# Antibody design against the bacterial ribonuclease P protein

Target, the protein component of bacterial ribonuclease P: MKRKFRLRKSTEFQRVRRYGSSFAHPLIVLLALPNEQEFSRFGIAAGRSLGNAVHRNRAKRLMRAALQPLFRHVAPGWDVLLIARKPLLGASFPQIQSALSELSTRAKILTNAR

Starting antibody Fv: VH: QVQLQESGAELVRPGASVKLSCKASGYTFTMPYVNWVKQRPGQGLEWIGNIDTYDGSTNYNQKFKDKATLTVDKSSNTAYIQLSSPTSEDSAVYYCTRGDTPLDYWGQGTTLTVSA VL: DIQLTQSPALMSASPGEKVTMTCSASSSVFYMYWYQQKPRSSPKPWIYLTSRLESGVPARFSGSGSGTSYSLTISSMEAEDAATYYCQQNRDGLKTFGGGTKLELK

Modelled complex:
Amino acid sequence: MKRKFRLRKSTEFQRVRRYGSSFAHPLIVLLALPNEQEFSRFGIAAGRSLGNAVHRNRAKRLMRAALQPLFRHVAPGWDVLLIARKPLLGASFPQIQSALSELSTRAKILTNAR
Amino acid sequence: QVQLQESGAELVRPGASVKLSCKASGYTFTMPYVNWVKQRPGQGLEWIGNIDTYDGSTNYNQKFKDKATLTVDKSSNTAYIQLSSPTSEDSAVYYCTRGDTPLDYWGQGTTLTVSA
Amino acid sequence: DIQLTQSPALMSASPGEKVTMTCSASSSVFYMYWYQQKPRSSPKPWIYLTSRLESGVPARFSGSGSGTSYSLTISSMEAEDAATYYCQQNRDGLKTFGGGTKLELK
């Protein structure tokens, strides 16, 4: 994922946490906030509740991989924060993909959303 | 089809704890939050708090933190609100709602009357 | 806590009139959400993300605003629009509602 499509600074993550709409799934929490860009940006987080750094990094890698096929279907102009929840580490990859798809639909951030 | 069925109207004396229920159907209960909202005549809507239906974690409006306790029973797809030490100020319609923003489905409301 | 003040608390409009009601926040929010409530019914989502209409909401409704000042507008009043409208914000996951604007048919 190109650098311009990432939330990078802690202030950007905090802005989405503070002002974004939140959508919960057992595996993932999705927060979405419109931005003023011609493209969407994505941030990925994993809390300390998931365990050590190995577990947290694995959760982030899984979410990045699951996001890749969905990325082009997200409408432009969204800042999206994905927060891994502990059950994600025990989920199959298709279950993680399904969770992202469900959350994106509920958040109305896909290209077919009005 | 999504439904949130709330328990029936309650009449209680001041100080007698009360527990209201909200039974969900037509969707996966453990996915969205459940919220509770209070409505008194002429006072509009007040958000009490929400509960993560998967892990039971809660977020409360500070005004209600010592008044309300939110719980869920995943086996029956039911959310609960317990009101401690009710007073006449607690007489209201209580709604359960699904989601976060917007609160996309609302129960029919439960009328609670606290009278001496 | 962010307090939301809706104005006016009560208003009337004849069929065909333009209606505008406001929602003022005590601190900056990013989005405003609006709900319609008719007597003996629970509130319904009406406008989300300040300006986007929920499914089934007539096109005569619109929402606008930013920062601390938001509004709901009906371009041409119809009898079915008589209801109470509530604004709601969600900053930091903490939801607060305005006191409501009751819109009556004149």

The site is rich in positive charge. Its middle is a target strand running from Ser21 to His25, followed by Pro26. Around it lie a helix bearing Arg15, Arg18 and Tyr19, a nonpolar patch of Leu33, Pro34 and Trp78, the pair Arg85 and Pro87, and a stretch from Glu102 to Lys108.

Every structure and binding effect described here is computed, and none is measured. Antibody residues are marked HC for the heavy chain or LC for the light chain and numbered sequentially along each, while unmarked residues belong to the target. Each step is compared with the working design, the best one so far.

## The Arg18 edge and the wider rim

Step 1 makes LC G93N, and computed binding goes down sharply. LC Gly93, in CDR-L3, has no steady contact with the target, and the variant cannot be placed reliably, so contacts do not explain the loss. Glycine may permit a loop shape that positions its neighbour LC Asp92 against Arg18. The starting design stays in place.

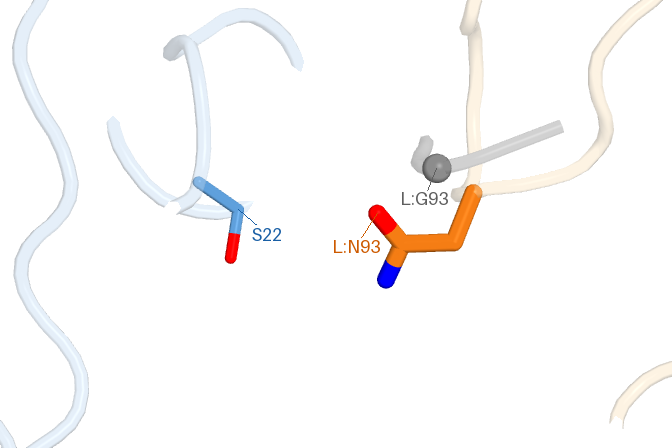
LC G93N near target Ser22, with the old side chain in gray, the new one in orange and target residues in blue. Dashes in these pictures mark polar contacts in a single prediction; the text follows the consensus of the predictions, so the two can differ.

Step 2 combines HC M31Y + HC D55Q + LC Y31F + LC R91M and ranks far lower. In the working design, HC Met31 rests on His25, Pro26 and Glu102, and HC Asp55 forms a salt bridge with Arg85. LC Tyr31 covers Leu33 and Pro34, while LC Arg91 lies against Arg18 and Tyr19 despite sharing a charge with Arg18. The variant has no dependable binding arrangement. Losing the acid beside Arg85 could matter, but no single change can be blamed, and all four are dropped.

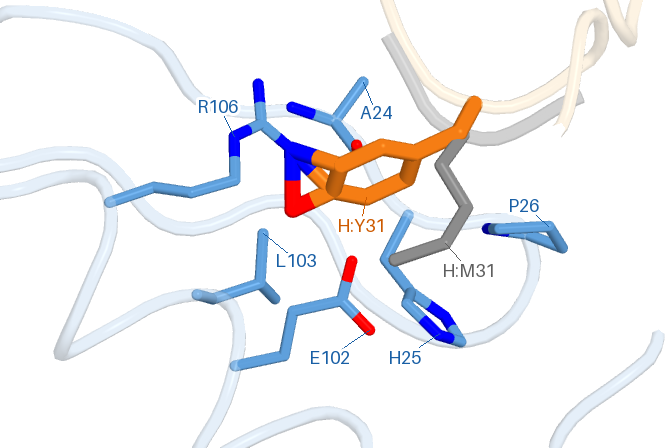
HC M31Y with target Ala24, His25, Pro26, Glu102, Leu103 and Arg106.

Step 3 is LC D92H, and predicted affinity decreases steeply. LC Asp92 holds Arg18 through a salt bridge, close packing and a hydrogen bond between their backbones. Histidine offers no negative charge to the arginine, a plausible reason why the model finds no convincing complex. The aspartate stays.

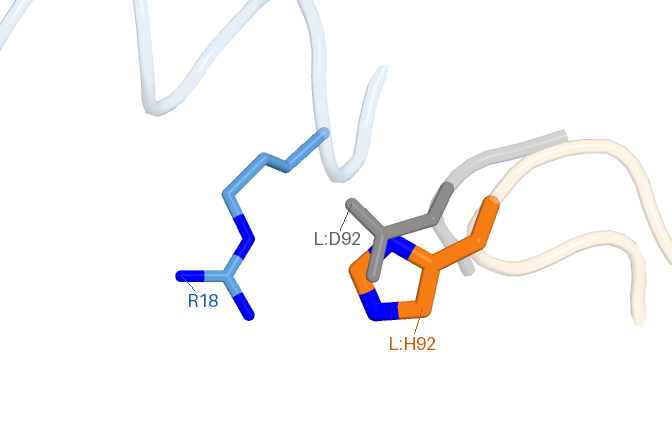
LC D92H beside target Arg18.

## Tyr19, Leu33 and the flanking arginines

With LC Y31I in step 4, computed binding goes up. The tyrosine in CDR-L1 touches Leu33 and Pro34, whereas the isoleucine touches only Leu33, so the gain does not come from a wider footprint. A compact aliphatic side chain may simply fit this nonpolar patch better. The change enters the working design.

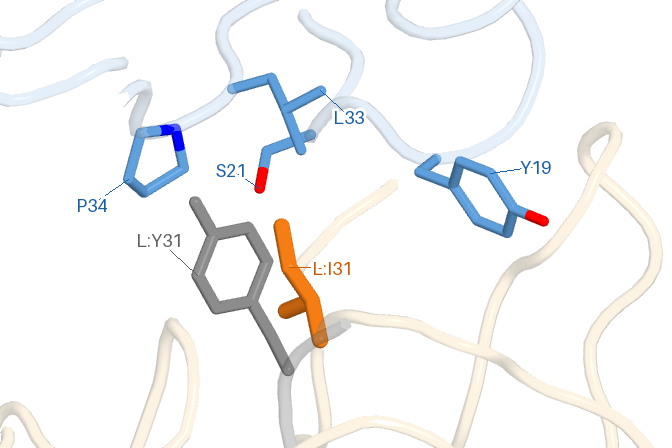
LC Y31I with target Tyr19, Ser21, Leu33 and Pro34.

Step 5, HC Y54R, ranks much lower. The ring of HC Tyr54 in CDR-H2 lies against Pro26 and Pro87, a favorable kind of pairing between an aromatic face and proline rings. Arginine gives up that face and brings positive charge near Arg85. Either could account for the loss, though the variant's placement is too uncertain to tell. The tyrosine is retained.

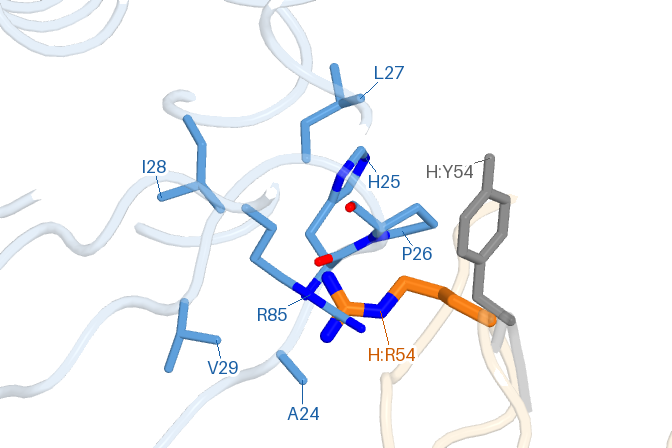
HC Y54R overlaid on the earlier design's pose, with the target stretch from Ala24 to Val29 and Arg85.

In step 6, LC D92N makes predicted affinity decrease by a wide margin. Asparagine is nearly the shape of aspartate, and it keeps both the packing on Arg18 and the backbone hydrogen bond. The salt bridge is what disappears, which points strongly to charge as the essential feature here. The change is rejected.

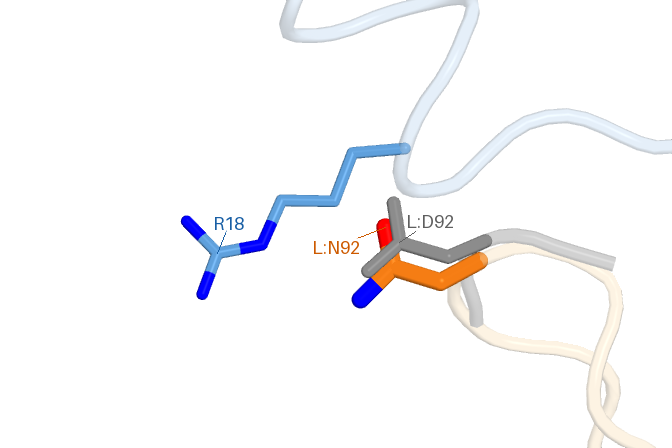
LC D92N beside target Arg18.

Step 7 introduces LC F30H, which ranks higher. In the working design LC Phe30 contacts Tyr19 and Leu33, and histidine keeps only Tyr19. The contacts alone do not account for the improvement, although a smaller, more polar ring may suit this rim position while still lying against the tyrosine. LC His30 is carried forward alongside LC Ile31.

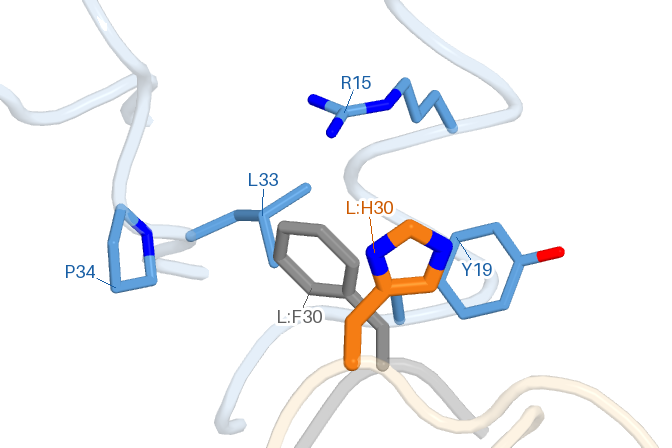
LC F30H with target Arg15, Tyr19, Leu33 and Pro34.

Step 8 tries LC S28D, and computed binding is essentially unchanged. Serine and aspartate both only graze Tyr19, although elsewhere LC Leu49 picks up a contact with Pro34. An added acid seems to offer little without a basic partner in reach, even on a positively charged target. The working design keeps the serine.

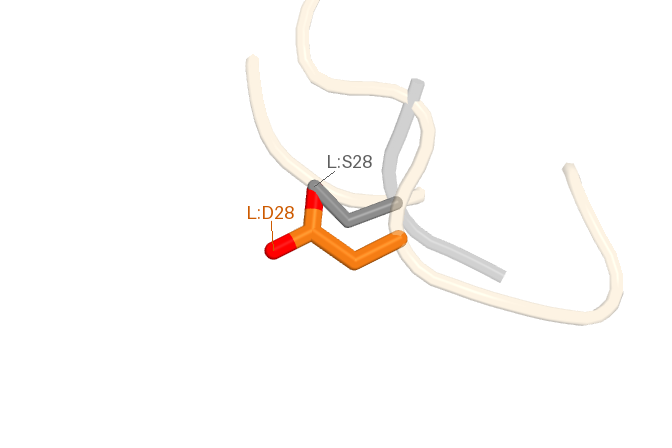
LC S28D, with no target residue near enough to be drawn.

For LC D92F in step 9, computed binding goes down heavily. Phenylalanine can in principle stack on an arginine, but it cannot replace the salt bridge to Arg18, and no reliable complex emerges. Histidine, asparagine and phenylalanine differ in size and polarity yet all lack the negative charge, the simplest explanation for their shared result. LC Asp92 remains.

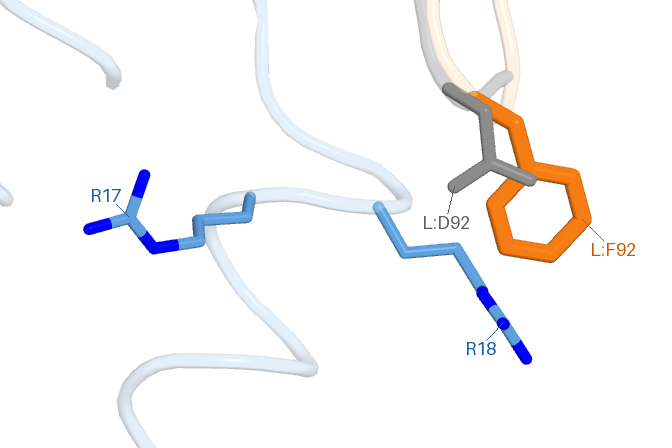
LC D92F overlaid on the earlier design's pose, with target Arg17 and Arg18.

Step 10 makes HC D52Y and ranks far lower. HC Asp52 in CDR-H2 forms a salt bridge with Arg85. The tyrosine touches more of the target, lying against Ala24, Pro26 and Arg85 and hydrogen bonding to the backbone of His25. These additions apparently cannot make up for the lost charge pair, and the bulky ring may also strain the fit. The aspartate is kept.

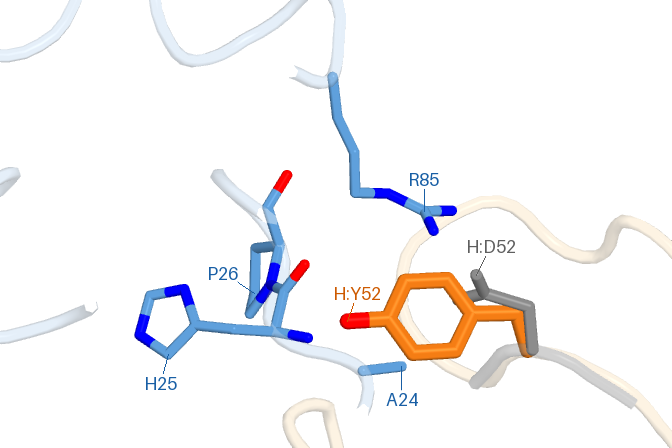
HC D52Y with target Ala24, His25, Pro26 and Arg85.

## The central strand and the Lys108 side

With HC M31I in step 11, predicted affinity increases. At this point HC Met31 in CDR-H1 contacts His25 and Glu102, while isoleucine contacts His25 and Pro26. The stiffer, branched side chain thus trades a charged neighbour for a nonpolar one, probably a better match. Elsewhere, LC Ile31 gains a contact with Gly20 and LC Glu54 loses its salt bridge to Lys108, so not every charge pair appears essential. HC Ile31 joins the working design.

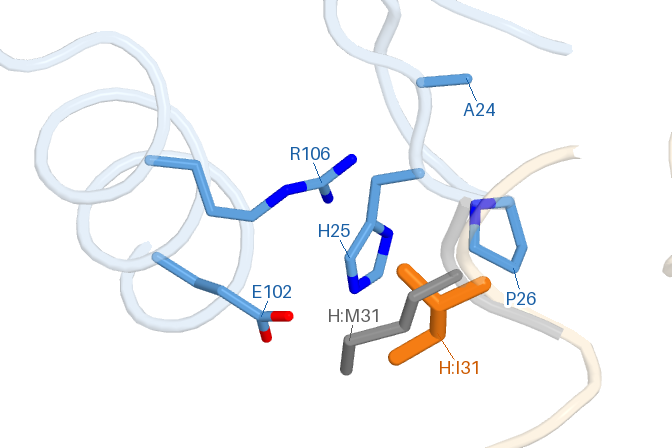
HC M31I with target Ala24, His25, Pro26, Glu102 and Arg106.

Step 12 is HC T101V, and computed binding goes down. HC Thr101 in CDR-H3 sits against Ser21 and hydrogen bonds to the backbone of Ser22. Valine, which has a methyl in place of the hydroxyl, keeps the Ser21 contact but loses the hydrogen bond, and LC Ile31 also slips off Gly20. The exposed strand backbone likely needs a polar partner. The threonine stays.

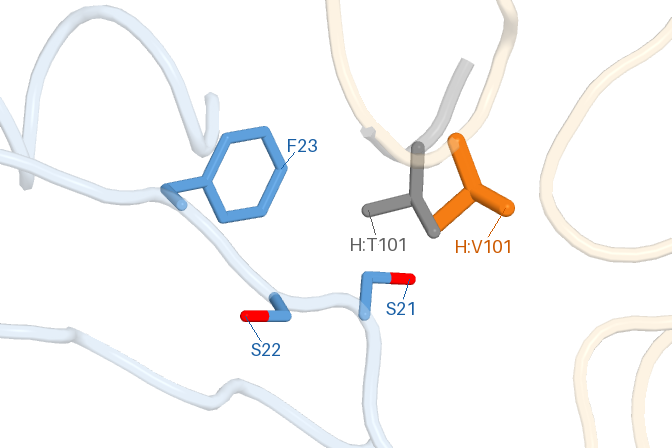
HC T101V with target Ser21, Ser22 and Phe23.

Step 13 combines HC P32A + HC T101F + LC V29W + LC N90H, and predicted affinity decreases greatly. Three of the original residues make only glancing contact: HC Pro32 with Arg106, LC Val29 with Tyr19, and LC Asn90 with Arg18 and Gly20. HC Thr101 supplies the hydrogen bond to Ser22. The variant cannot be positioned with any certainty. Losing the polar group at HC 101 would echo step 12, and the new rings might distort the loops, but the causes cannot be separated. None of the changes is kept.

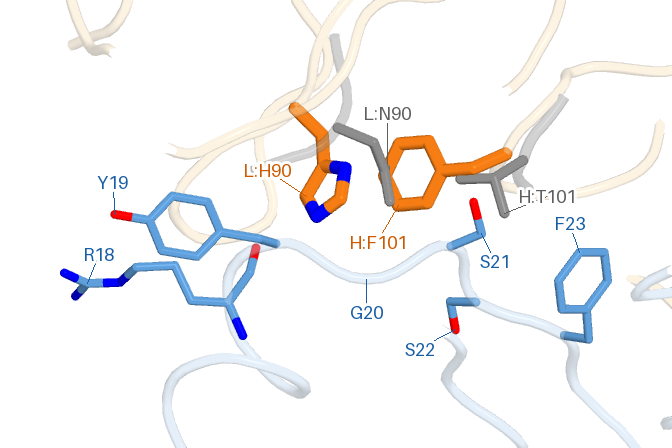
HC T101F + LC N90H overlaid on the earlier design's pose, with the target stretch from Arg18 to Phe23.

Step 14 brings in HC G99F + HC D100S + HC T101E + LC L49Y, and the design ranks higher. In CDR-H3, HC Gly99 has no steady contact, while phenylalanine there lies against Arg106, possibly as a cation–π pair. HC Ser100 gives up the aspartate's hydrogen bond to Ser22 and only brushes that residue. HC Glu101 preserves both the Ser21 contact and the hydrogen bond to the Ser22 backbone, and it keeps a negative charge in the loop.

In CDR-L2, LC Leu49 touches only Trp78, whereas tyrosine reaches Ser21, Phe23 and Trp78 and hydrogen bonds to the backbone of Ala107. Meanwhile HC Pro32 settles on Ala24, His25 and Pro26, and HC Ile31 leaves His25 and Pro26. The new aromatic contacts are plausible contributors, but the gain belongs to the set as a whole. All four changes are carried forward.

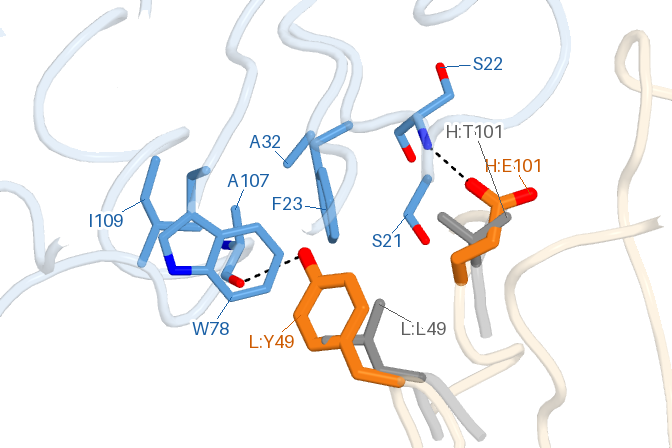
LC L49Y + HC T101E with target Ser21, Ser22, Phe23, Ala32, Trp78, Ala107 and Ile109.

Step 15, LC E54W, leaves predicted affinity about level. LC Glu54 no longer has a steady target contact, and tryptophan adds packing on Lys108. That extra contact brings no clear benefit, perhaps because a flexible lysine at the rim offers little to grip. The glutamate stays.

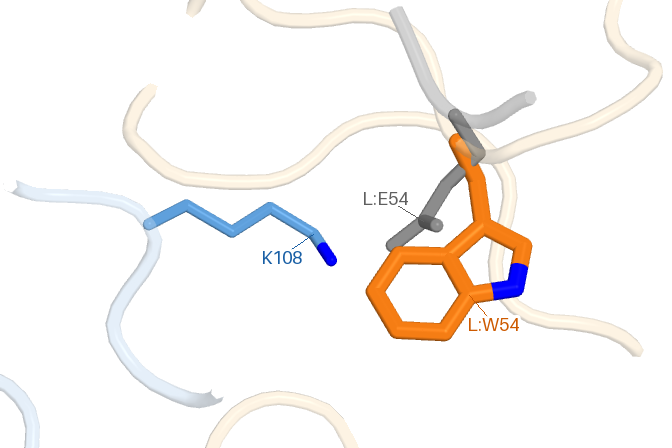
LC E54W beside target Lys108.

## The resulting interface

The best design is the one from step 14: VH: QVQLQESGAELVRPGASVKLSCKASGYTFTIPYVNWVKQRPGQGLEWIGNIDTYDGSTNYNQKFKDKATLTVDKSSNTAYIQLSSPTSEDSAVYYCTRFSEPLDYWGQGTTLTVSA VL: DIQLTQSPALMSASPGEKVTMTCSASSSVHIMYWYQQKPRSSPKPWIYYTSRLESGVPARFSGSGSGTSYSLTISSMEAEDAATYYCQQNRDGLKTFGGGTKLELK

It carries HC M31I + HC G99F + HC D100S + HC T101E + LC F30H + LC Y31I + LC L49Y. It ranks far higher than the start in computed binding, and its interface is modelled with confidence.

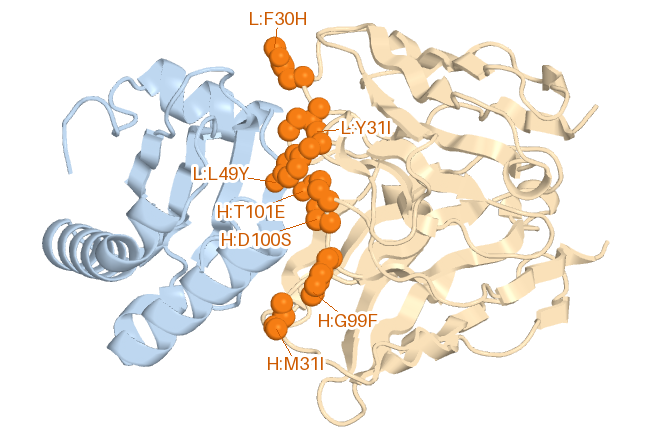
The whole final complex, with the target in pale blue, the antibody in pale orange and side chains that differ from the start as orange spheres.

## What the target wants

The predictions favor acids paired directly with the flanking arginines: LC Asp92 with Arg18, and HC Asp52 with Arg85. HC Asp55 also pairs with Arg85, though it is never changed alone. Along the central strand, they favor a polar residue at HC 101 that can hydrogen bond to the Ser22 backbone, as threonine and glutamate both do.

Around these anchors, the models prefer the ring of HC Tyr54 on Pro26 and Pro87, histidine at LC 30 against Tyr19, and compact isoleucines at LC 31 and HC 31, although the latter loses its direct contacts in step 14. LC Tyr49 on Phe23 and Trp78 and HC Phe99 on Arg106 are supported only as part of a group.

The predictions argue against neutralizing LC Asp92 or HC Asp52, putting arginine at HC 54, making HC 101 nonpolar, or replacing LC Gly93 with asparagine. An acid with no partner or a large ring at the rim earns little. On this target, computed binding seems to depend more on matching the chemistry at each position than on touching more residues.